The binder covered a surface of the GIY-YIG domain of UvrABC system protein C from Pseudomonas paraeruginosa where strands, a loop and a helix meet, placing hydrophobic side chains among charged ones. It was an antibody Fv, and residues are numbered sequentially along each chain shown rather than by an antibody convention. All structures and binding effects described here were computed, and none was measured.

Target sequence: NRPGVYRMFDADAKLLYVGKAKSLKKRLASYFRKSGLAPKTAALVVRIAQVETTITANETEALLLEQTLIKEWRPPYNI

Starting design: VH: QITLKESGPTLVKPTQTLTLTCTFSGFSLSTGVLRISWIRQPPGKALEWLALIWGQDNKKNNPSLKSRLTVTKDTSKNQVVLTMTNMDPVDTATYYCAREGPRYAFDYWGQGTLVTVSS VL: DIQMTQSPSSLSTSVGDRVTITCRASQGIRNELAWYQQKPGKAPKLLIYEASSLESGVASRFSGSGSGTDFTFTISSLQPEDVATYFCQQYYKALSTFGQGTKLEIK

This is the structural model for those sequences.
Amino acid sequence: NRPGVYRMFDADAKLLYVGKAKSLKKRLASYFRKSGLAPKTAALVVRIAQVETTITANETEALLLEQTLIKEWRPPYNI
Amino acid sequence: QITLKESGPTLVKPTQTLTLTCTFSGFSLSTGVLRISWIRQPPGKALEWLALIWGQDNKKNNPSLKSRLTVTKDTSKNQVVLTMTNMDPVDTATYYCAREGPRYAFDYWGQGTLVTVSS
Amino acid sequence: DIQMTQSPSSLSTSVGDRVTITCRASQGIRNELAWYQQKPGKAPKLLIYEASSLESGVASRFSGSGSGTDFTFTISSLQPEDVATYFCQQYYKALSTFGQGTKLEIK
Repeated sequence: NRPGVYRMFDADAKLLYVGKAKSLKKRLASYFRKSGLAPKTAALVVRIAQVETTITANETEALLLEQTLIKEWRPPYNI
Repeated sequence: QITLKESGPTLVKPTQTLTLTCTFSGFSLSTGVLRISWIRQPPGKALEWLALIWGQDNKKNNPSLKSRLTVTKDTSKNQVVLTMTNMDPVDTATYYCAREGPRYAFDYWGQGTLVTVSS
Repeated sequence: DIQMTQSPSSLSTSVGDRVTITCRASQGIRNELAWYQQKPGKAPKLLIYEASSLESGVASRFSGSGSGTDFTFTISSLQPEDVATYFCQQYYKALSTFGQGTKLEIK
């Protein structure tokens, strides 16, 4: 229900994906539905071992944090 | 400038608990992606990975050491703490903390601290 | 566990010589291999990551190659300051493991 950034890690603690959302709870729930996932998203979900969130003051801070992490870490499931 | 430094006792007796602190600067664990490991090196022997802490509170311990290892962090102090129970003379080694950067190799190491376990 | 086997265990050679050290992984690790230099009483120093990428600030005489299971580290022309122990590390799996090291000396 709050804006922020989420990070998805595999079983070897490697960063798979970074995302942002207006509502972290709603966005994360959509990844774990039983059907309707695109093939790349389904492949990501199979690899997830840990998910962590950072709540930000606003959507602008979430965007900046997301972009910084994507640029530096280049997670394989981010484009 | 990125640095890490180990601190703690240099001599412990068998069966005692070792507590080592890694104090770091020049980076923060607050973004939840950086990883810090404890690694030891017995005199004249290969490096051995002990524990990894990453994210908000994710941890992985070397299974060969069973439950002897506890790793914790204090983000506000830029510290990671290793606790190792039931020390034995075979645990005599130089203990390092090291950072895994975005490429996952250990790009920064502390200077190391030699811990001797003897009566 | 992924075992890392280095060869040779020690090497004595002359200034200016080409040095080659090999590292073999017990299973495929892609290019997720690093090489370190460790001088006596000092912490390891990262030289090579991703099998062949030179870490910033590292002299260009150091290089690495390989992928999968077989990896090579090379010093193109040995300098006196290169006396150290060199070892590889796989970081393909979270239980990172290290080669036993190669002690390099000058004749």

At the start, the heavy chain lay against target Phe9, Leu15, Leu69 and Trp73 and formed hydrogen bonds along the strand carrying Glu52. The light chain met the target loop containing Asp12 and Lys14. Each candidate was compared with the baseline, the best design up to that point.

## Candidate 1: heavy 104

Binding was evaluated for threonine in place of heavy Tyr104, which was predicted to hurt it. The tyrosine, in CDR-H3, had rested against target Lys14 and Trp73 and hydrogen-bonded to the backbone of Leu15. Threonine made no lasting contact, and light Tyr92 also lost its backbone bond to target Lys14. Although threonine retains a hydroxyl, it was probably too short to replace the ring. The baseline was unchanged.

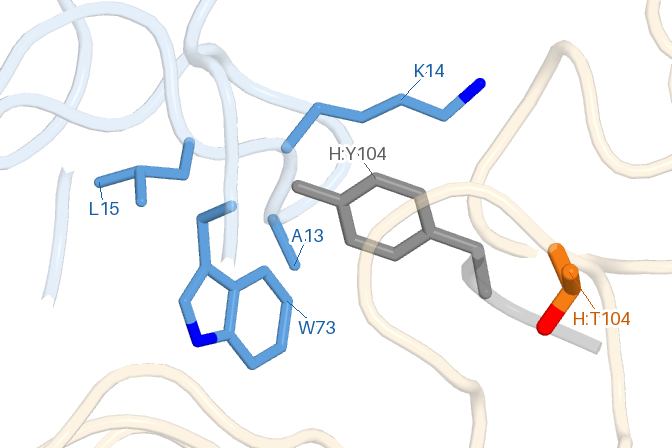
Threonine (orange) in place of heavy Tyr104 (gray), with target Lys14, Leu15 and Trp73 (blue). Throughout, dashed lines are the polar contacts of just the one model drawn; the text follows the consensus of the predictions, so the two can differ.

## Candidate 2: heavy 58 and light 94

With serine in place of heavy Asn58 and threonine in place of light Ala94, the design was expected to bind about as well as the baseline. Serine preserved the contacts with target Gln50 and Glu52 and added a hydrogen bond to Gln50. Threonine kept alanine's contacts with target Asp12 and bonded further to that residue. Losses elsewhere, including the bond from heavy Gln56 to target Thr53, may have offset these additions. Neither mutation was kept.

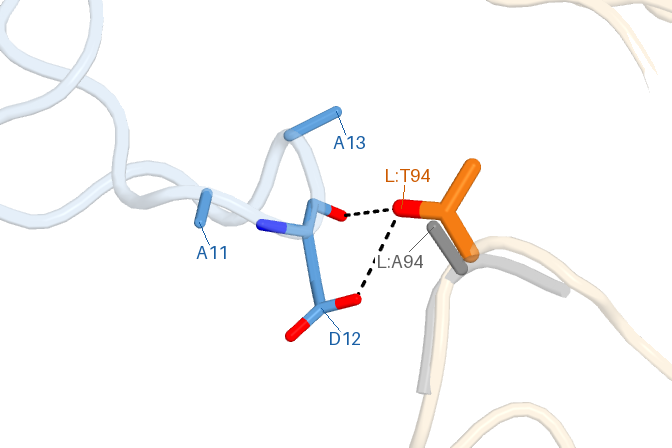
Threonine in place of light Ala94, with target Ala11, Asp12 and Ala13.

## Candidate 3: heavy 34, 54 and 102

For methionine in place of heavy Leu34, with phenylalanine in place of both heavy Trp54 and heavy Pro102, the computed change in binding was negligible. Methionine still touched target Trp73, and the smaller ring at 54 still covered target Phe9 and Ala13. Position 102 stayed against target Trp73 but exchanged Glu72 for Arg74. Similar nonpolar coverage may explain the result, although opposing effects could have cancelled. The baseline stood.

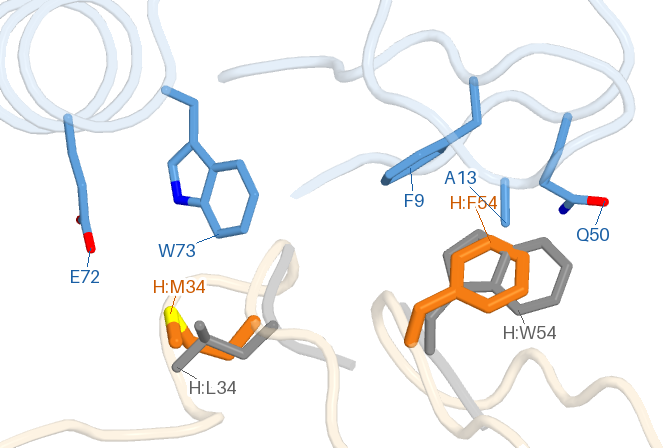
Phenylalanine in place of heavy Trp54 and methionine in place of heavy Leu34, with target Phe9, Ala13 and Trp73.

## Candidate 4: light 94

With asparagine in place of light Ala94, the binder was predicted to bind the target less well. This CDR-L3 position still touched target Asp12 but lost its backbone hydrogen bond to it, and several CDR-H1 contacts shifted. Alanine and threonine had both supported that bond, suggesting that asparagine disturbed the close approach of the loops. The mutation was dropped.

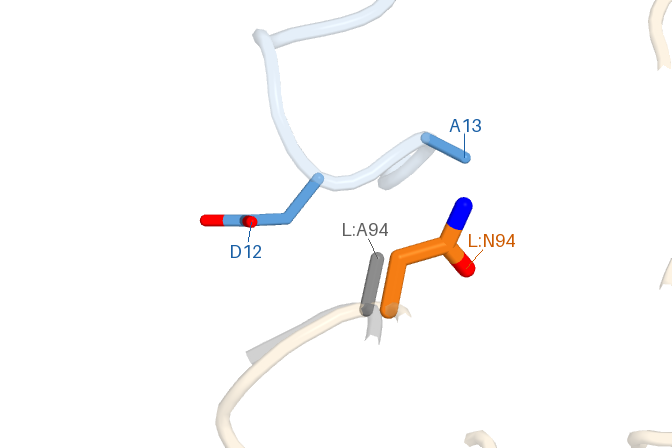
Asparagine in place of light Ala94, with target Asp12 and Ala13.

## Candidate 5: heavy 54 and 56

The prediction for tyrosine in place of heavy Trp54, together with lysine in place of heavy Gln56, was a gain in binding. Both CDR-H2 positions kept their partners: tyrosine lay against target Phe9 and Ala13, while lysine retained the packing on target Glu52 and the hydrogen bonds to Glu52 and Thr53. The contacts therefore did not explain the gain. Tyrosine may have fitted better, or lysine's charge may have suited the nearby glutamate, but neither was tested alone. Both entered the baseline.

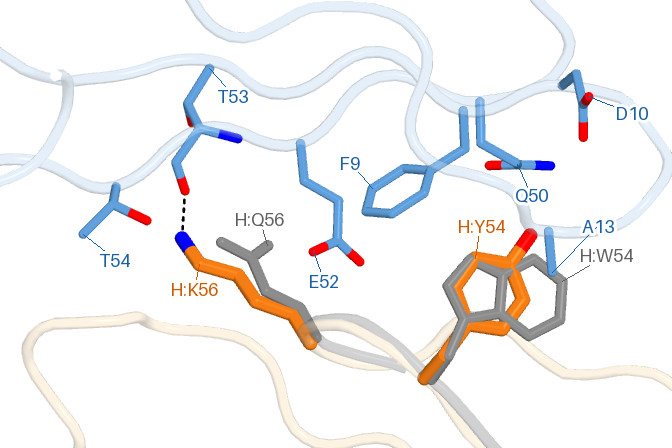
Tyrosine in place of heavy Trp54 and lysine in place of heavy Gln56, with target Phe9, Ala13, Glu52 and Thr53.

## Candidate 6: heavy 35

Modelling suggested that methionine in place of heavy Arg35 had little effect on recognition of the target. Arginine had touched target Ala13 and Trp73 and bonded to the Ala13 backbone, whereas methionine kept only the Trp73 contact. New contacts from heavy Thr31 to target Arg7 and from heavy Val33 to target Phe9 may have compensated. Arginine was retained.

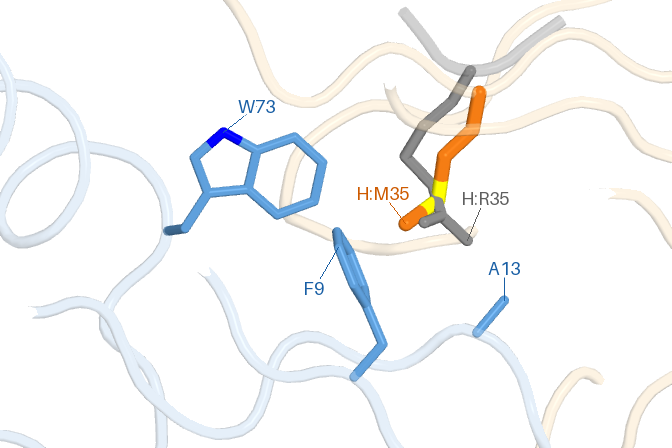
Methionine in place of heavy Arg35, with target Phe9, Ala13 and Trp73.

## Candidate 7: heavy 102

Leucine in place of heavy Pro102 was evaluated next, and it weakened predicted binding. Leucine met target Glu72 and Trp73 as proline had, so the local contacts offered no explanation. Farther away, heavy Asn58 lost its hydrogen bond to target Glu52. Proline's rigidity may have helped seat the binder, although phenylalanine had been tolerated here alongside other mutations in candidate 3. Proline stayed.

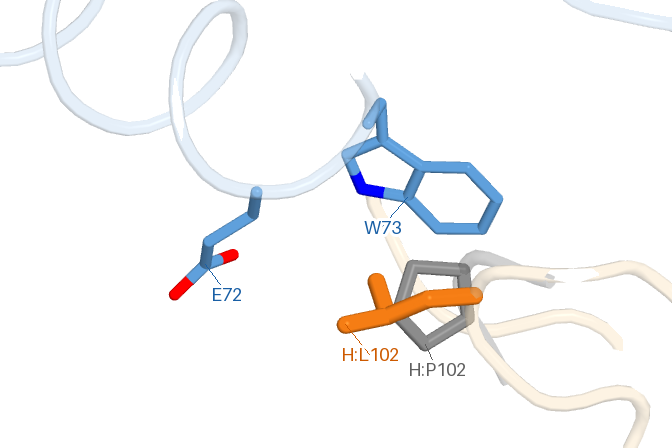
Leucine in place of heavy Pro102, with target Glu72 and Trp73.

## Candidate 8: heavy 101

Relative to the baseline, the design with leucine in place of heavy Gly101 was expected to bind far worse. Glycine had only grazed target Trp73. The mutant could not be placed reliably on the target, so its contacts were unknown. CDR-H3 may have lacked room for a bulky side chain here, or needed a backbone shape that glycine adopts more easily. The mutation was discarded.

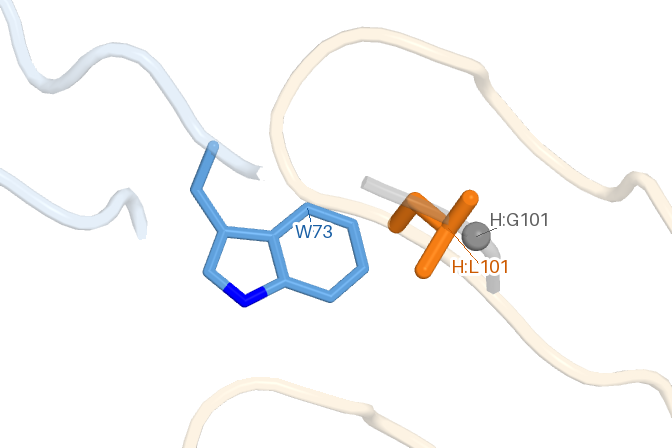
Leucine in place of heavy Gly101, with target Trp73.

## Candidate 9: heavy 33 and 56

For leucine in place of heavy Val33 and glutamine in place of heavy Lys56, computed binding showed essentially no change. In the baseline, valine touched only target Trp73, while the longer leucine also reached Arg7, Phe9, Leu15 and Leu69. Glutamine, the original residue at 56, made the same contacts as lysine. The wider packing may have been balanced by removal of the charge, or by loss of the bond from heavy Arg103 to the target Trp73 backbone. The pair was not adopted.

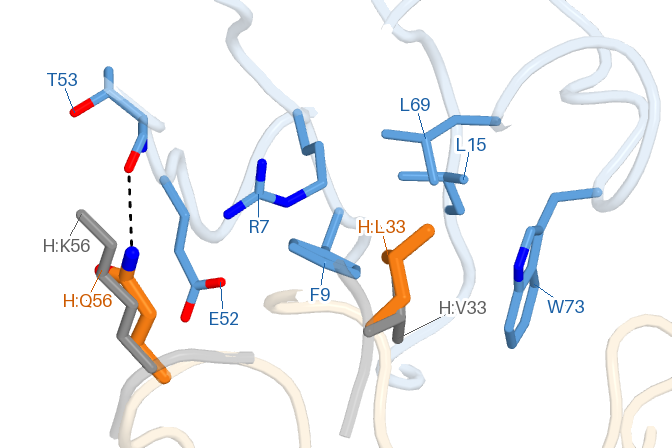
Leucine in place of heavy Val33 and glutamine in place of heavy Lys56, with target Phe9, Leu15, Glu52, Leu69 and Trp73.

## Candidate 10: light 92

With tryptophan in place of light Tyr92, the binder was predicted to bind about equally well. Both residues hydrogen-bonded to target Lys14 through their own backbone, which probably made the choice of ring unimportant. Light Ala94 lost its packing against target Asp12 without evident cost. Tyrosine remained in the baseline.

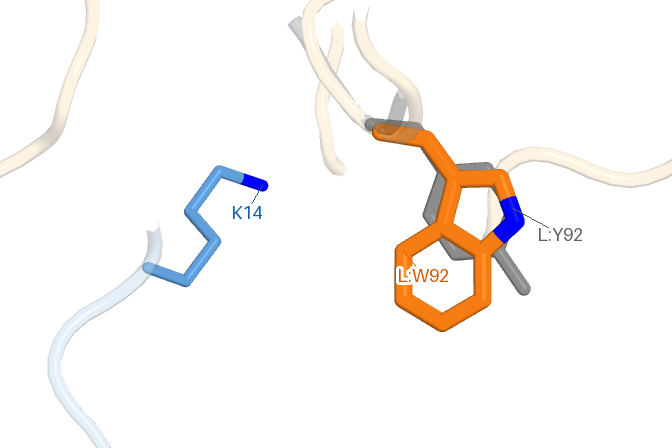
Tryptophan in place of light Tyr92, with target Lys14.

## Candidate 11: heavy 33 and 56, light 96

The prediction for leucine in place of heavy Val33, glutamine in place of heavy Lys56 and leucine in place of light Ser96 was a slight gain. The heavy mutations behaved as in candidate 9, broadening the hydrophobic packing at 33 and preserving the contacts at 56. Only the light mutation distinguished the two candidates, yet neither serine nor leucine there engaged the target consistently. Any benefit was presumably indirect, perhaps through support of neighbouring binder loops. All three mutations were carried forward.

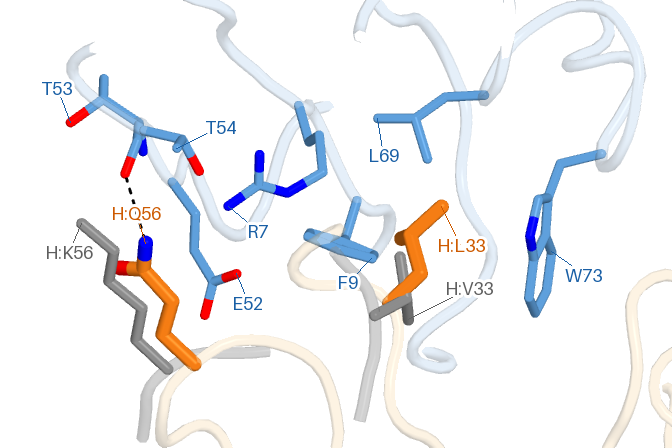
Leucine in place of heavy Val33 and glutamine in place of heavy Lys56, with target Arg7, Phe9, Glu52, Thr53 and Trp73.

## Candidate 12: heavy 32

Modelling suggested that leucine in place of heavy Gly32 enhanced recognition of the target. Glycine had made a backbone hydrogen bond to target Arg7. Leucine instead lay against Arg7 and the helix residue Leu65, and heavy Arg103 regained its bond to the target Trp73 backbone. Covering target Leu65 and the nonpolar stem of Arg7 plausibly outweighed the lost bond. This candidate became the baseline.

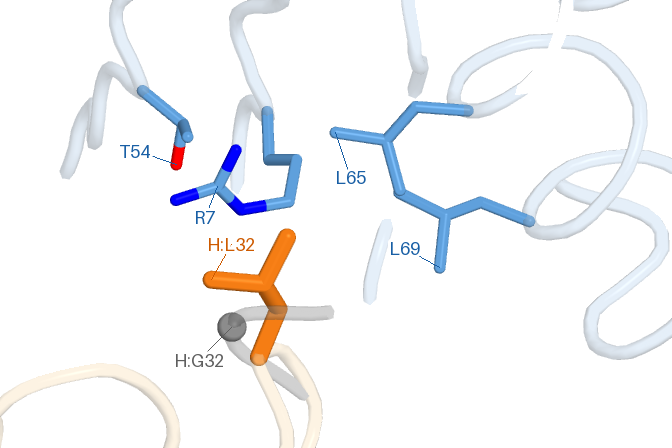
Leucine in place of heavy Gly32, with target Arg7, Thr54, Leu65 and Leu69.

## Candidate 13: heavy 58 and 104

Binding was evaluated for glycine in place of heavy Asn58 and lysine in place of heavy Tyr104, which together were predicted to impair it. Glycine gave up the packing on target Gln50 and bonded to Glu52 through its backbone, while nearby CDR-H2 residues found new hydrogen bonds. Lysine kept none of tyrosine's contacts with target Lys14, Leu15 and Trp73. Candidate 1 pointed to the missing ring as a likely cause, though glycine may have contributed. Neither mutation was kept.

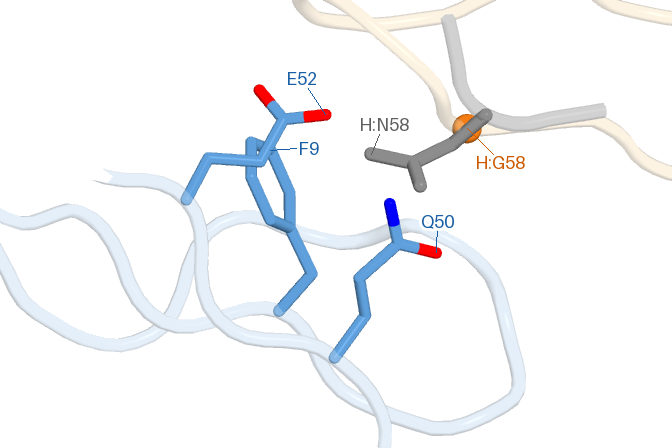
Glycine in place of heavy Asn58, with target Phe9, Gln50 and Glu52.

## Candidate 14: heavy 101 and 104

With leucine in place of heavy Gly101 and aspartate in place of heavy Tyr104, the design was expected to bind far worse than the baseline. Leucine pressed against target Trp73, which glycine had only brushed, but aspartate lost all of tyrosine's contacts. Heavy Leu32, Arg35 and Asn58 also lost packing, suggesting a wider disturbance. The result agreed with the losses from single mutations at both positions. The baseline was retained.

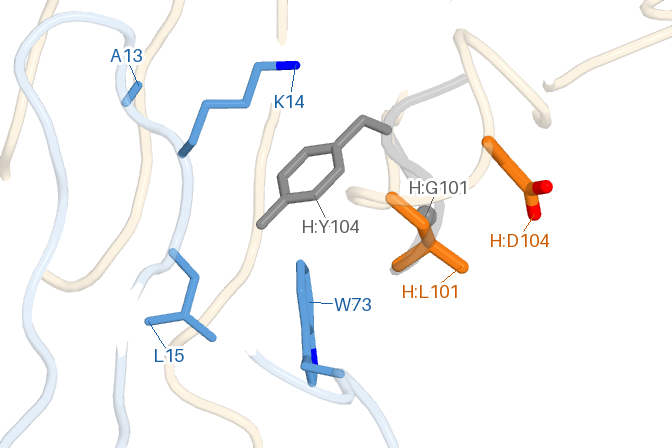
Aspartate in place of heavy Tyr104 and leucine in place of heavy Gly101, with target Lys14, Leu15 and Trp73.

## The resulting design

Candidate 12 was the best overall, with a confidently modelled interface and far better predicted binding than the start. It carried leucine in place of heavy Gly32, heavy Val33 and light Ser96, and tyrosine in place of heavy Trp54. Heavy position 56 had returned to glutamine.

Final design: VH: QITLKESGPTLVKPTQTLTLTCTFSGFSLSTLLLRISWIRQPPGKALEWLALIYGQDNKKNNPSLKSRLTVTKDTSKNQVVLTMTNMDPVDTATYYCAREGPRYAFDYWGQGTLVTVSS VL: DIQMTQSPSSLSTSVGDRVTITCRASQGIRNELAWYQQKPGKAPKLLIYEASSLESGVASRFSGSGSGTDFTFTISSLQPEDVATYFCQQYYKALLTFGQGTKLEIK

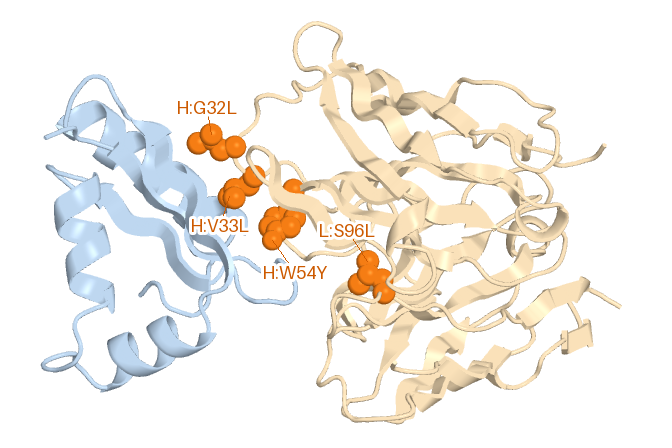
The whole final complex, with the target pale blue, the binder pale orange and side chains that differ from the start as orange spheres.

The predictions favored leucine-sized hydrophobic side chains at heavy 32 and 33, covering target Arg7, Phe9, Leu15, Leu65, Leu69 and Trp73, with clearer evidence for position 32. In CDR-H3 they favored glycine at 101, proline over leucine at 102, and tyrosine at 104 to span target Lys14 and Trp73 while bonding to the Leu15 backbone. Heavy 54 accepted each aromatic ring tried against target Phe9 and Ala13, and polar residues at heavy 56 and 58 suited the strand around target Glu52. Light Glu32 and Lys93, never varied, supplied opposite charges to target Lys14 and Asp12, and a small residue at light 94 preserved the backbone bond to Asp12.

The predictions disfavored bulk at heavy 101, short polar or charged replacements at heavy 104, and asparagine at light 94. Added contacts did not reliably improve modelled binding when others were lost in exchange.